Designing a nanobody against a CsbD-like protein

The target is a CsbD-like domain-containing protein from Actinomycetes, and the binder is a nanobody, a single antibody domain whose framework carries the loops CDR1, CDR2 and CDR3.

Target sequence: MSTGDKIEHKAEEAEGRIKKNLGDAGDDPEMEAEGRREILAAEAKQAGDKVKDVAEDVKDKGEDMVDKMRDRNR

Starting nanobody: QVQLVESGGGLVQAGGSLRLSCAASGSLFSRAHMGWYRQAPGKQRELVAAINRNGATGYADSVKGRFTISRDNAKNTVYLQMNSLKPGDTAVYYCNLLYLSPYSKEDYWGQGTQVTVSS

Modelled complex:
Amino acid sequence: MSTGDKIEHKAEEAEGRIKKNLGDAGDDPEMEAEGRREILAAEAKQAGDKVKDVAEDVKDKGEDMVDKMRDRNR
Amino acid sequence: QVQLVESGGGLVQAGGSLRLSCAASGSLFSRAHMGWYRQAPGKQRELVAAINRNGATGYADSVKGRFTISRDNAKNTVYLQMNSLKPGDTAVYYCNLLYLSPYSKEDYWGQGTQVTVSS
Repeated sequence: MSTGDKIEHKAEEAEGRIKKNLGDAGDDPEMEAEGRREILAAEAKQAGDKVKDVAEDVKDKGEDMVDKMRDRNR
Repeated sequence: QVQLVESGGGLVQAGGSLRLSCAASGSLFSRAHMGWYRQAPGKQRELVAAINRNGATGYADSVKGRFTISRDNAKNTVYLQMNSLKPGDTAVYYCNLLYLSPYSKEDYWGQGTQVTVSS
């Protein structure tokens, strides 16, 4: 995960908090819900980035093991 | 279906003021939420100020007390009054129209207007 992706998720979360507060203050439940959805989406993206990091680590270890097996068969 | 045209950008000295305008075509304006976003070179787009269809406003922490968003439904226009400008406010500013209903979300963007704040 790049640093740019992490900053983008925080900008999305900040946007959602503004919209949620705007909807709450203005008695506008559709805007409040939109803000809440954006917050949750940003949080889900951060969680997905952590899953990708783990999957890449598992993949790298598997590739390393396969390379060691190929070297033995030379 | 909706076109948004921003104006009012330009070069201004730090401490100065600018007023941005965004004129909207079509019939959705009075039922829509309006927003101003900005994107500086090398940075992500961020929401700066928003005003909902009933006139309530919200601001990013970085601009509270300096920027004021307002709307004129008779002219289909949203404004951003920017005071006490800083070099860090330099960016392309985009007008956004967001229409929300139980069944749809419609999101429209202008082409942007450059704001440059010199020291």

The site is mostly helical. It combines the target's nonpolar Ile18, Leu22 and Met31 with acidic Glu8, Glu15, Glu30 and Glu34, basic Lys19 and Arg37, and Asp28 in a loop. Residues are numbered sequentially along each chain, without an antibody numbering scheme.

Each step makes one or more swaps in the parent, the best binder so far. All structures and binding changes here are computed rather than measured.

Step 1. Consider Leu100Arg in CDR3. Relative to the parent, predicted affinity is lowered. The leucine rests against the target's Glu30, Met31 and Glu34, whereas the variant cannot be placed reliably. Arginine might seem a match for those glutamates, but the position probably depends more on nonpolar contact with methionine and the glutamates' carbon stems. Leu100 stays.

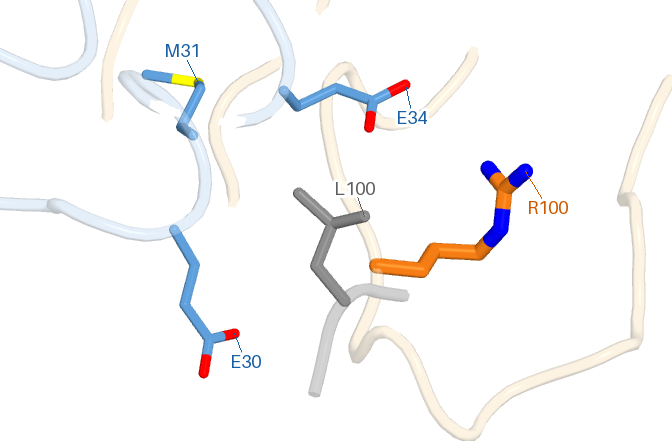
Leu100Arg beside target Glu30, Met31 and Glu34, with the old side chain gray, the new one orange and target residues blue. Throughout, dashed lines are the polar contacts of just the one model drawn; the text goes by what most predictions agree on, which may be fewer bonds.

Step 2. His33Arg in CDR1 is predicted to weaken binding. Histidine lies against target Met31, and with arginine no dependable arrangement emerges. A long, charged side chain may be hard to accommodate beside this nonpolar residue. The swap is dropped.

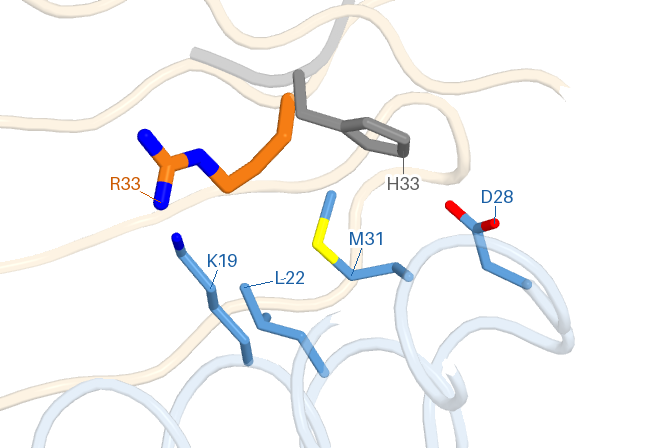
His33Arg with target Lys19, Leu22, Asp28 and Met31.

Step 3. Modelled binding after Lys105Ala in CDR3 is weaker. The lysine runs along target Glu34 and forms a salt bridge to it, although it also sits near the like charge of Arg37. The variant's placement is uncertain, but alanine has neither the reach nor the charge for that bridge, which likely explains the loss. The parent stands.

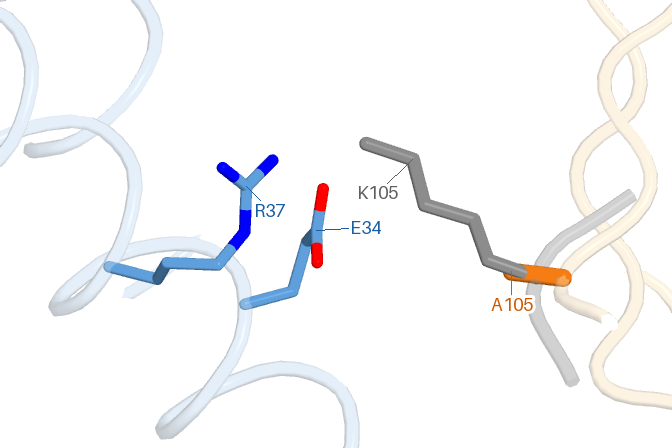
Lys105Ala, laid onto the parent's pose, with target Glu34 and Arg37.

Step 4. Against the parent, the variant with Tyr59Trp in CDR2 and Ser101Asn in CDR3 loses on predicted affinity. Tyr59 only grazes target Ile18, as Ser101 does Glu30, and the variant has no trustworthy pose. Such light contacts do not explain the loss, and neither swap can be blamed alone. Both are discarded.

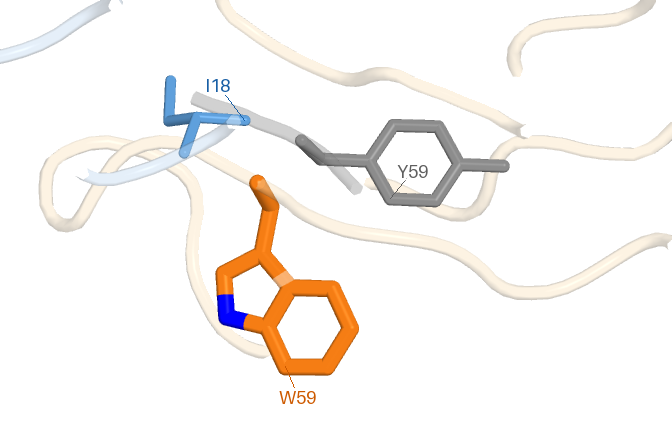
Tyr59Trp with target Ile18.

Step 5. One would expect the Lys105Arg variant to bind more tightly than the parent. Arginine preserves the packing and salt bridge with target Glu34, while lying near positive Lys19 as well as Arg37. Its broad guanidinium group may engage the glutamate better, though the contacts alone do not account for the gain. This variant becomes the parent.

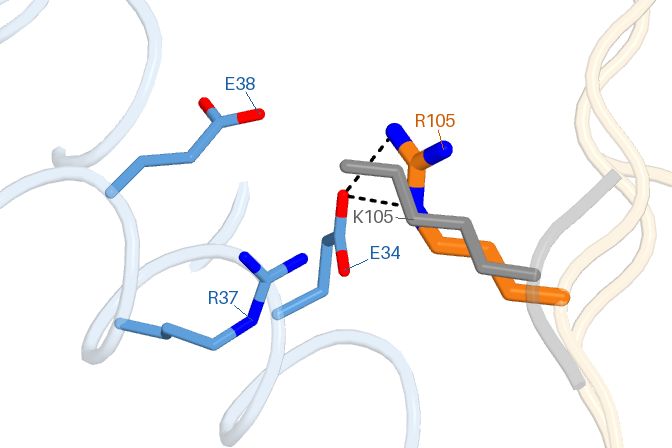
Lys105Arg with target Glu34, Arg37 and Glu38.

Step 6. If the binder undergoes Asn52Leu in CDR2, the complex is predicted to form far less readily. Asparagine sits against target Leu22 and hydrogen bonds to its backbone, while the variant finds no convincing fit. Leucine is similar in size but its side chain cannot hydrogen bond, suggesting that the polar amide matters here. Asn52 is retained.

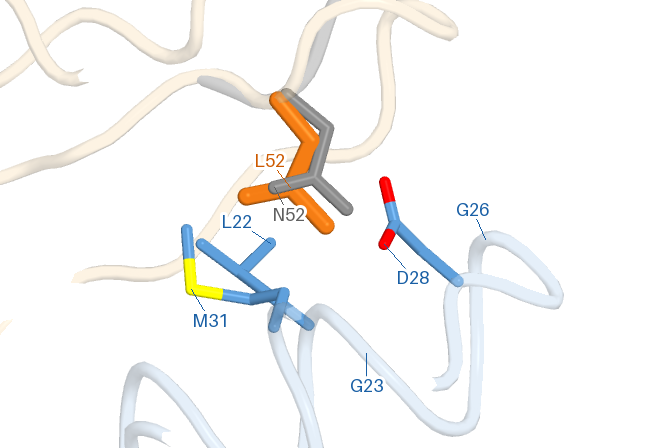
Asn52Leu, laid onto the parent's pose, with target Leu22, Gly26, Asp28 and Met31.

Step 7. Consider Ser101Thr. Computed affinity is essentially neither raised nor lowered. Both side chains merely brush target Glu30. Binder Pro102 now settles against that glutamate, and binder Arg105 is no longer near target Arg37, but these shifts bring no clear benefit. The parent is kept.

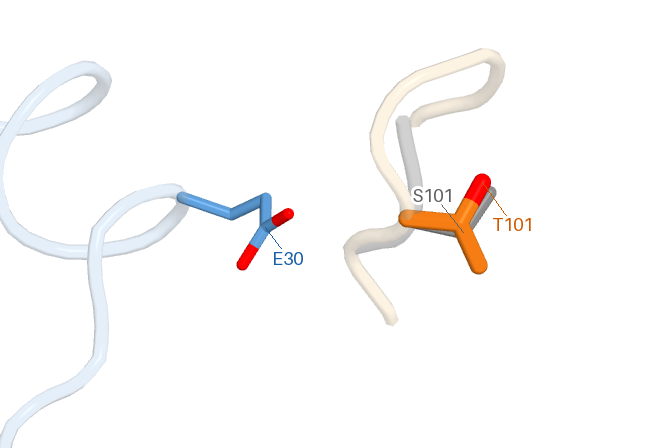
Ser101Thr with target Glu30.

Step 8. Gly58Met in CDR2, together with Ser101Glu, leaves predicted binding about unchanged. Glycine scarcely reaches target Ile18 and Leu22, whereas methionine lies against Asn21 and Leu22. Binder Ala56 also gains contact with target Ala25, and position 101 still only skims Glu30. Added contact evidently need not improve a design, although the swaps could be offsetting each other. Neither is carried forward.

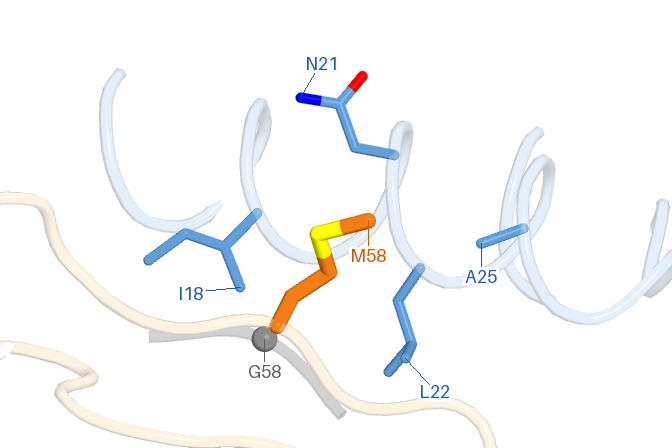
Gly58Met with target Ile18, Asn21, Leu22 and Ala25.

Step 9. After Asn54His in CDR2 and Pro102Tyr in CDR3, modelled binding is weaker. In the parent, Asn54 hydrogen bonds to the backbone of target Gly26 and Pro102 lightly touches Glu30. The variant's geometry is unresolved. Losing that bond or the proline's restraint on its loop could each be costly, and this step cannot separate them. Both swaps are dropped.

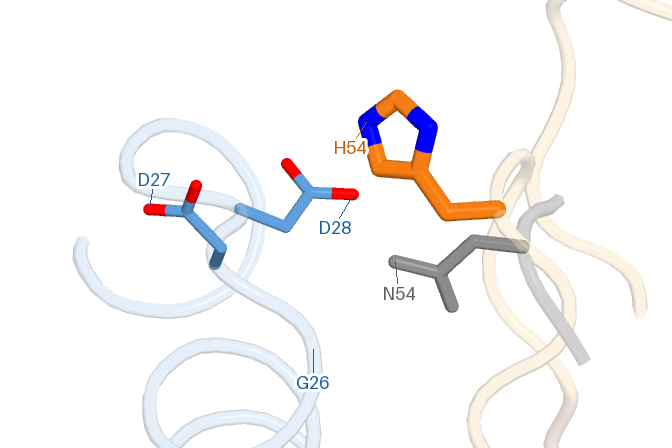
Asn54His with target Gly26, Asp27 and Asp28.

Step 10. Against the parent, Leu28Ile in the binder's CDR1 roughly ties on predicted affinity. Neither residue makes lasting contact with the target, so exchanging these similar side chains presumably matters little to the interface. The parent stays as it is.

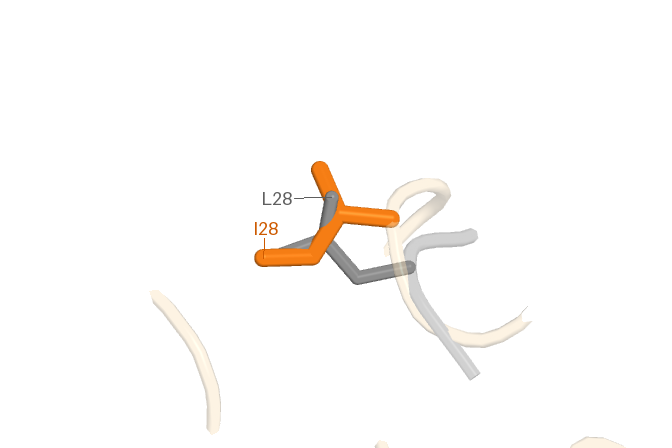
Leu28Ile, with no target residue close enough to be drawn.

Step 11. One would expect the His33Met variant to bind more tightly. Where histidine meets target Met31, methionine reaches Lys19 and Leu22 as well. Elsewhere, binder Asn52 gains a hydrogen bond to target Asp28, binder Leu98 meets Met31, and binder Arg105 is no longer close to Arg37. A flexible, uncharged chain seems to suit this largely nonpolar patch, which would also explain why arginine fares poorly in step 2. This variant is the new parent.

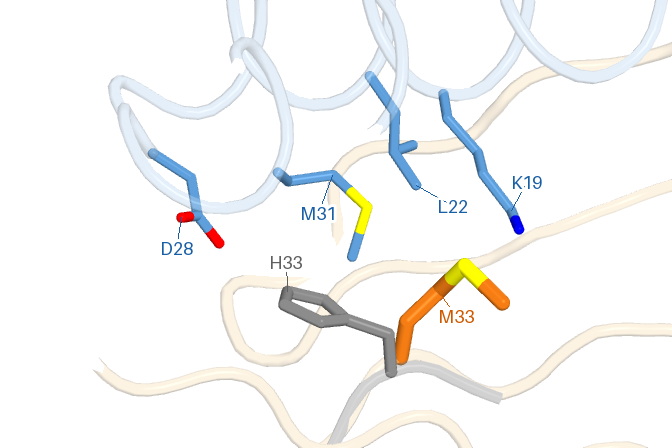
His33Met with target Lys19, Leu22, Asp28 and Met31.

Step 12. With Ser101Thr and Arg105Lys, the complex is predicted to form about as readily. Position 101 remains at the fringe of target Glu30. Lysine keeps the packing and salt bridge with Glu34, without arginine's closeness to target Lys19. Since Ser101Thr alone is neutral in step 7, either positive residue appears to serve in this background, and arginine's earlier advantage may depend on context. The parent keeps Ser101 and Arg105.

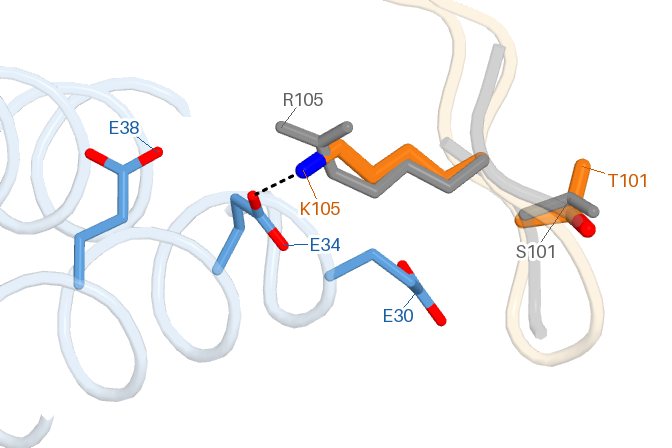
Arg105Lys and Ser101Thr with target Glu30, Glu34 and Glu38.

Step 13. Consider Arg53Tyr with Ala56Ile, both in CDR2. Predicted affinity is raised. Arginine's salt bridge to target Asp28 gives way to a tyrosine that both hydrogen bonds to the aspartate and rests against it. Isoleucine, like alanine, only grazes target Leu22, Ala25 and Gly26. The visible change is at position 53, where a ring and hydroxyl may fit better than a charge, but neither swap is tested alone. Both pass into the new parent.

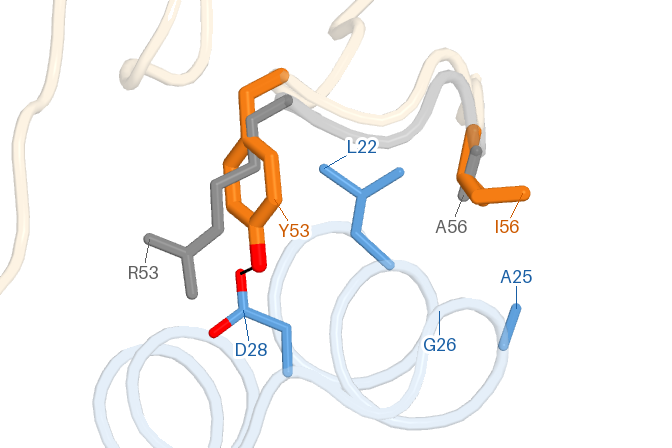
Ala56Ile and Arg53Tyr with target Leu22, Ala25, Gly26 and Asp28.

Step 14. Gly58Leu is predicted to weaken binding greatly. Glycine lies just within reach of target Ile18 and Leu22, and the leucine variant has no credible placement. Size alone is a doubtful explanation, because methionine is tolerated in step 8, albeit in an earlier parent and with a second swap. Branched leucine may crowd the helix where methionine can bend aside. Gly58 stays.

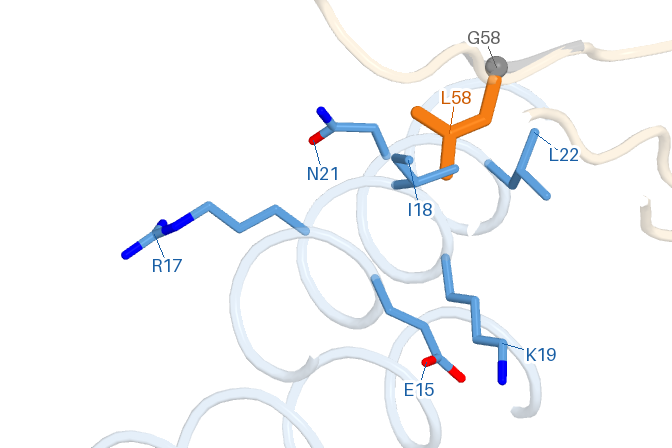
Gly58Leu, laid onto the parent's pose, with target residues including Ile18, Asn21 and Leu22.

Step 15. Modelled binding after Asn52Tyr is far weaker. In this parent, asparagine contacts target Leu22 and hydrogen bonds to Asp28, while the variant yields no reliable structure of the complex. Tyrosine can hydrogen bond, but only from the far end of a bulky ring. Together with step 6, this suggests a need for a side chain both compact and polar. Asn52 is kept.

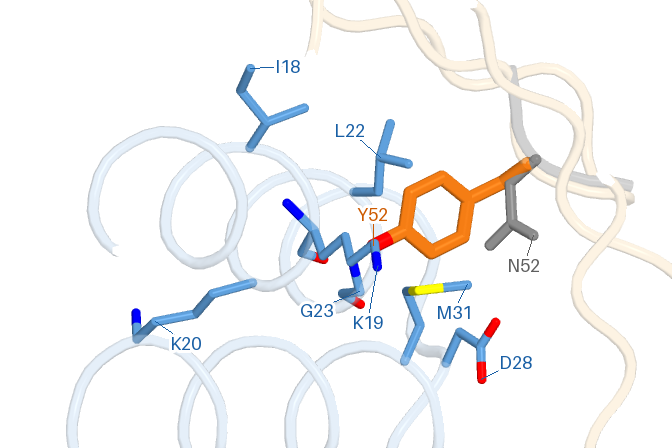
Asn52Tyr, laid onto the parent's pose, with target residues including Lys19, Leu22, Asp28 and Met31.

Step 16. Against the parent, the Met33His variant loses on computed affinity. Histidine still touches target Met31 and adds a hydrogen bond to Asp28, but gives up contact with Lys19 and Leu22. Binder Asn52 and Tyr53 also lose their hydrogen bonds to Asp28. The new bond apparently fails to repay the lost packing and the disturbance to its neighbours. Met33 is retained.

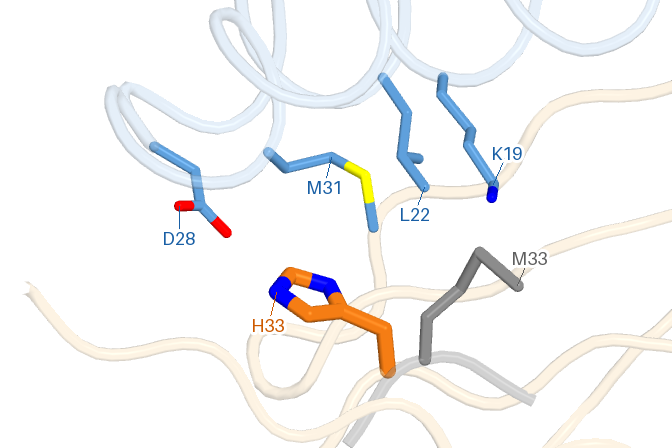
Met33His with target Lys19, Leu22, Asp28 and Met31.

The best design overall comes from step 13 and carries His33Met, Arg53Tyr, Ala56Ile and Lys105Arg. It is predicted to bind far better than the starting nanobody, with moderate confidence in the modelled interface.

Final nanobody: QVQLVESGGGLVQAGGSLRLSCAASGSLFSRAMMGWYRQAPGKQRELVAAINYNGITGYADSVKGRFTISRDNAKNTVYLQMNSLKPGDTAVYYCNLLYLSPYSREDYWGQGTQVTVSS

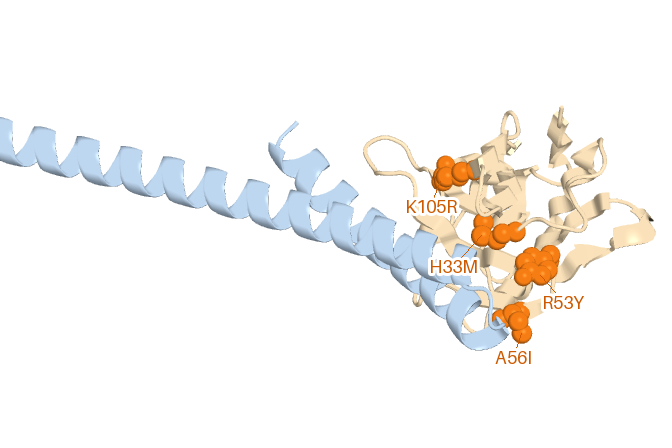
The whole final complex, with the target pale blue, the binder pale orange and the side chains that differ from the start as orange spheres.

For this target, the predictions favor nonpolar packing bordered by well-placed polar groups. Flexible Met33 covers the target's Lys19, Leu22 and Met31, while binder Leu98 and Leu100 lie against Met31 and Glu34. In CDR2, compact Asn52 and aromatic Tyr53 hydrogen bond to target Asp28, and Asn54 to the backbone of Gly26, though Tyr53 is supported only in combination with Ile56. Position 105 favors a long positive side chain, arginine or lysine, to pair with target Glu34. The framework contributes too, through contacts that no swap tests: Tyr37 with target Glu15 and Lys19, Gln44 with Glu8, and Leu47 with Glu15 and Ile18.

The predictions argue most strongly against leucine or tyrosine at binder position 52 and leucine at 58. They also disfavor histidine at 33, alanine at 105, and arginine at 33 or 100, however acidic the surrounding site appears.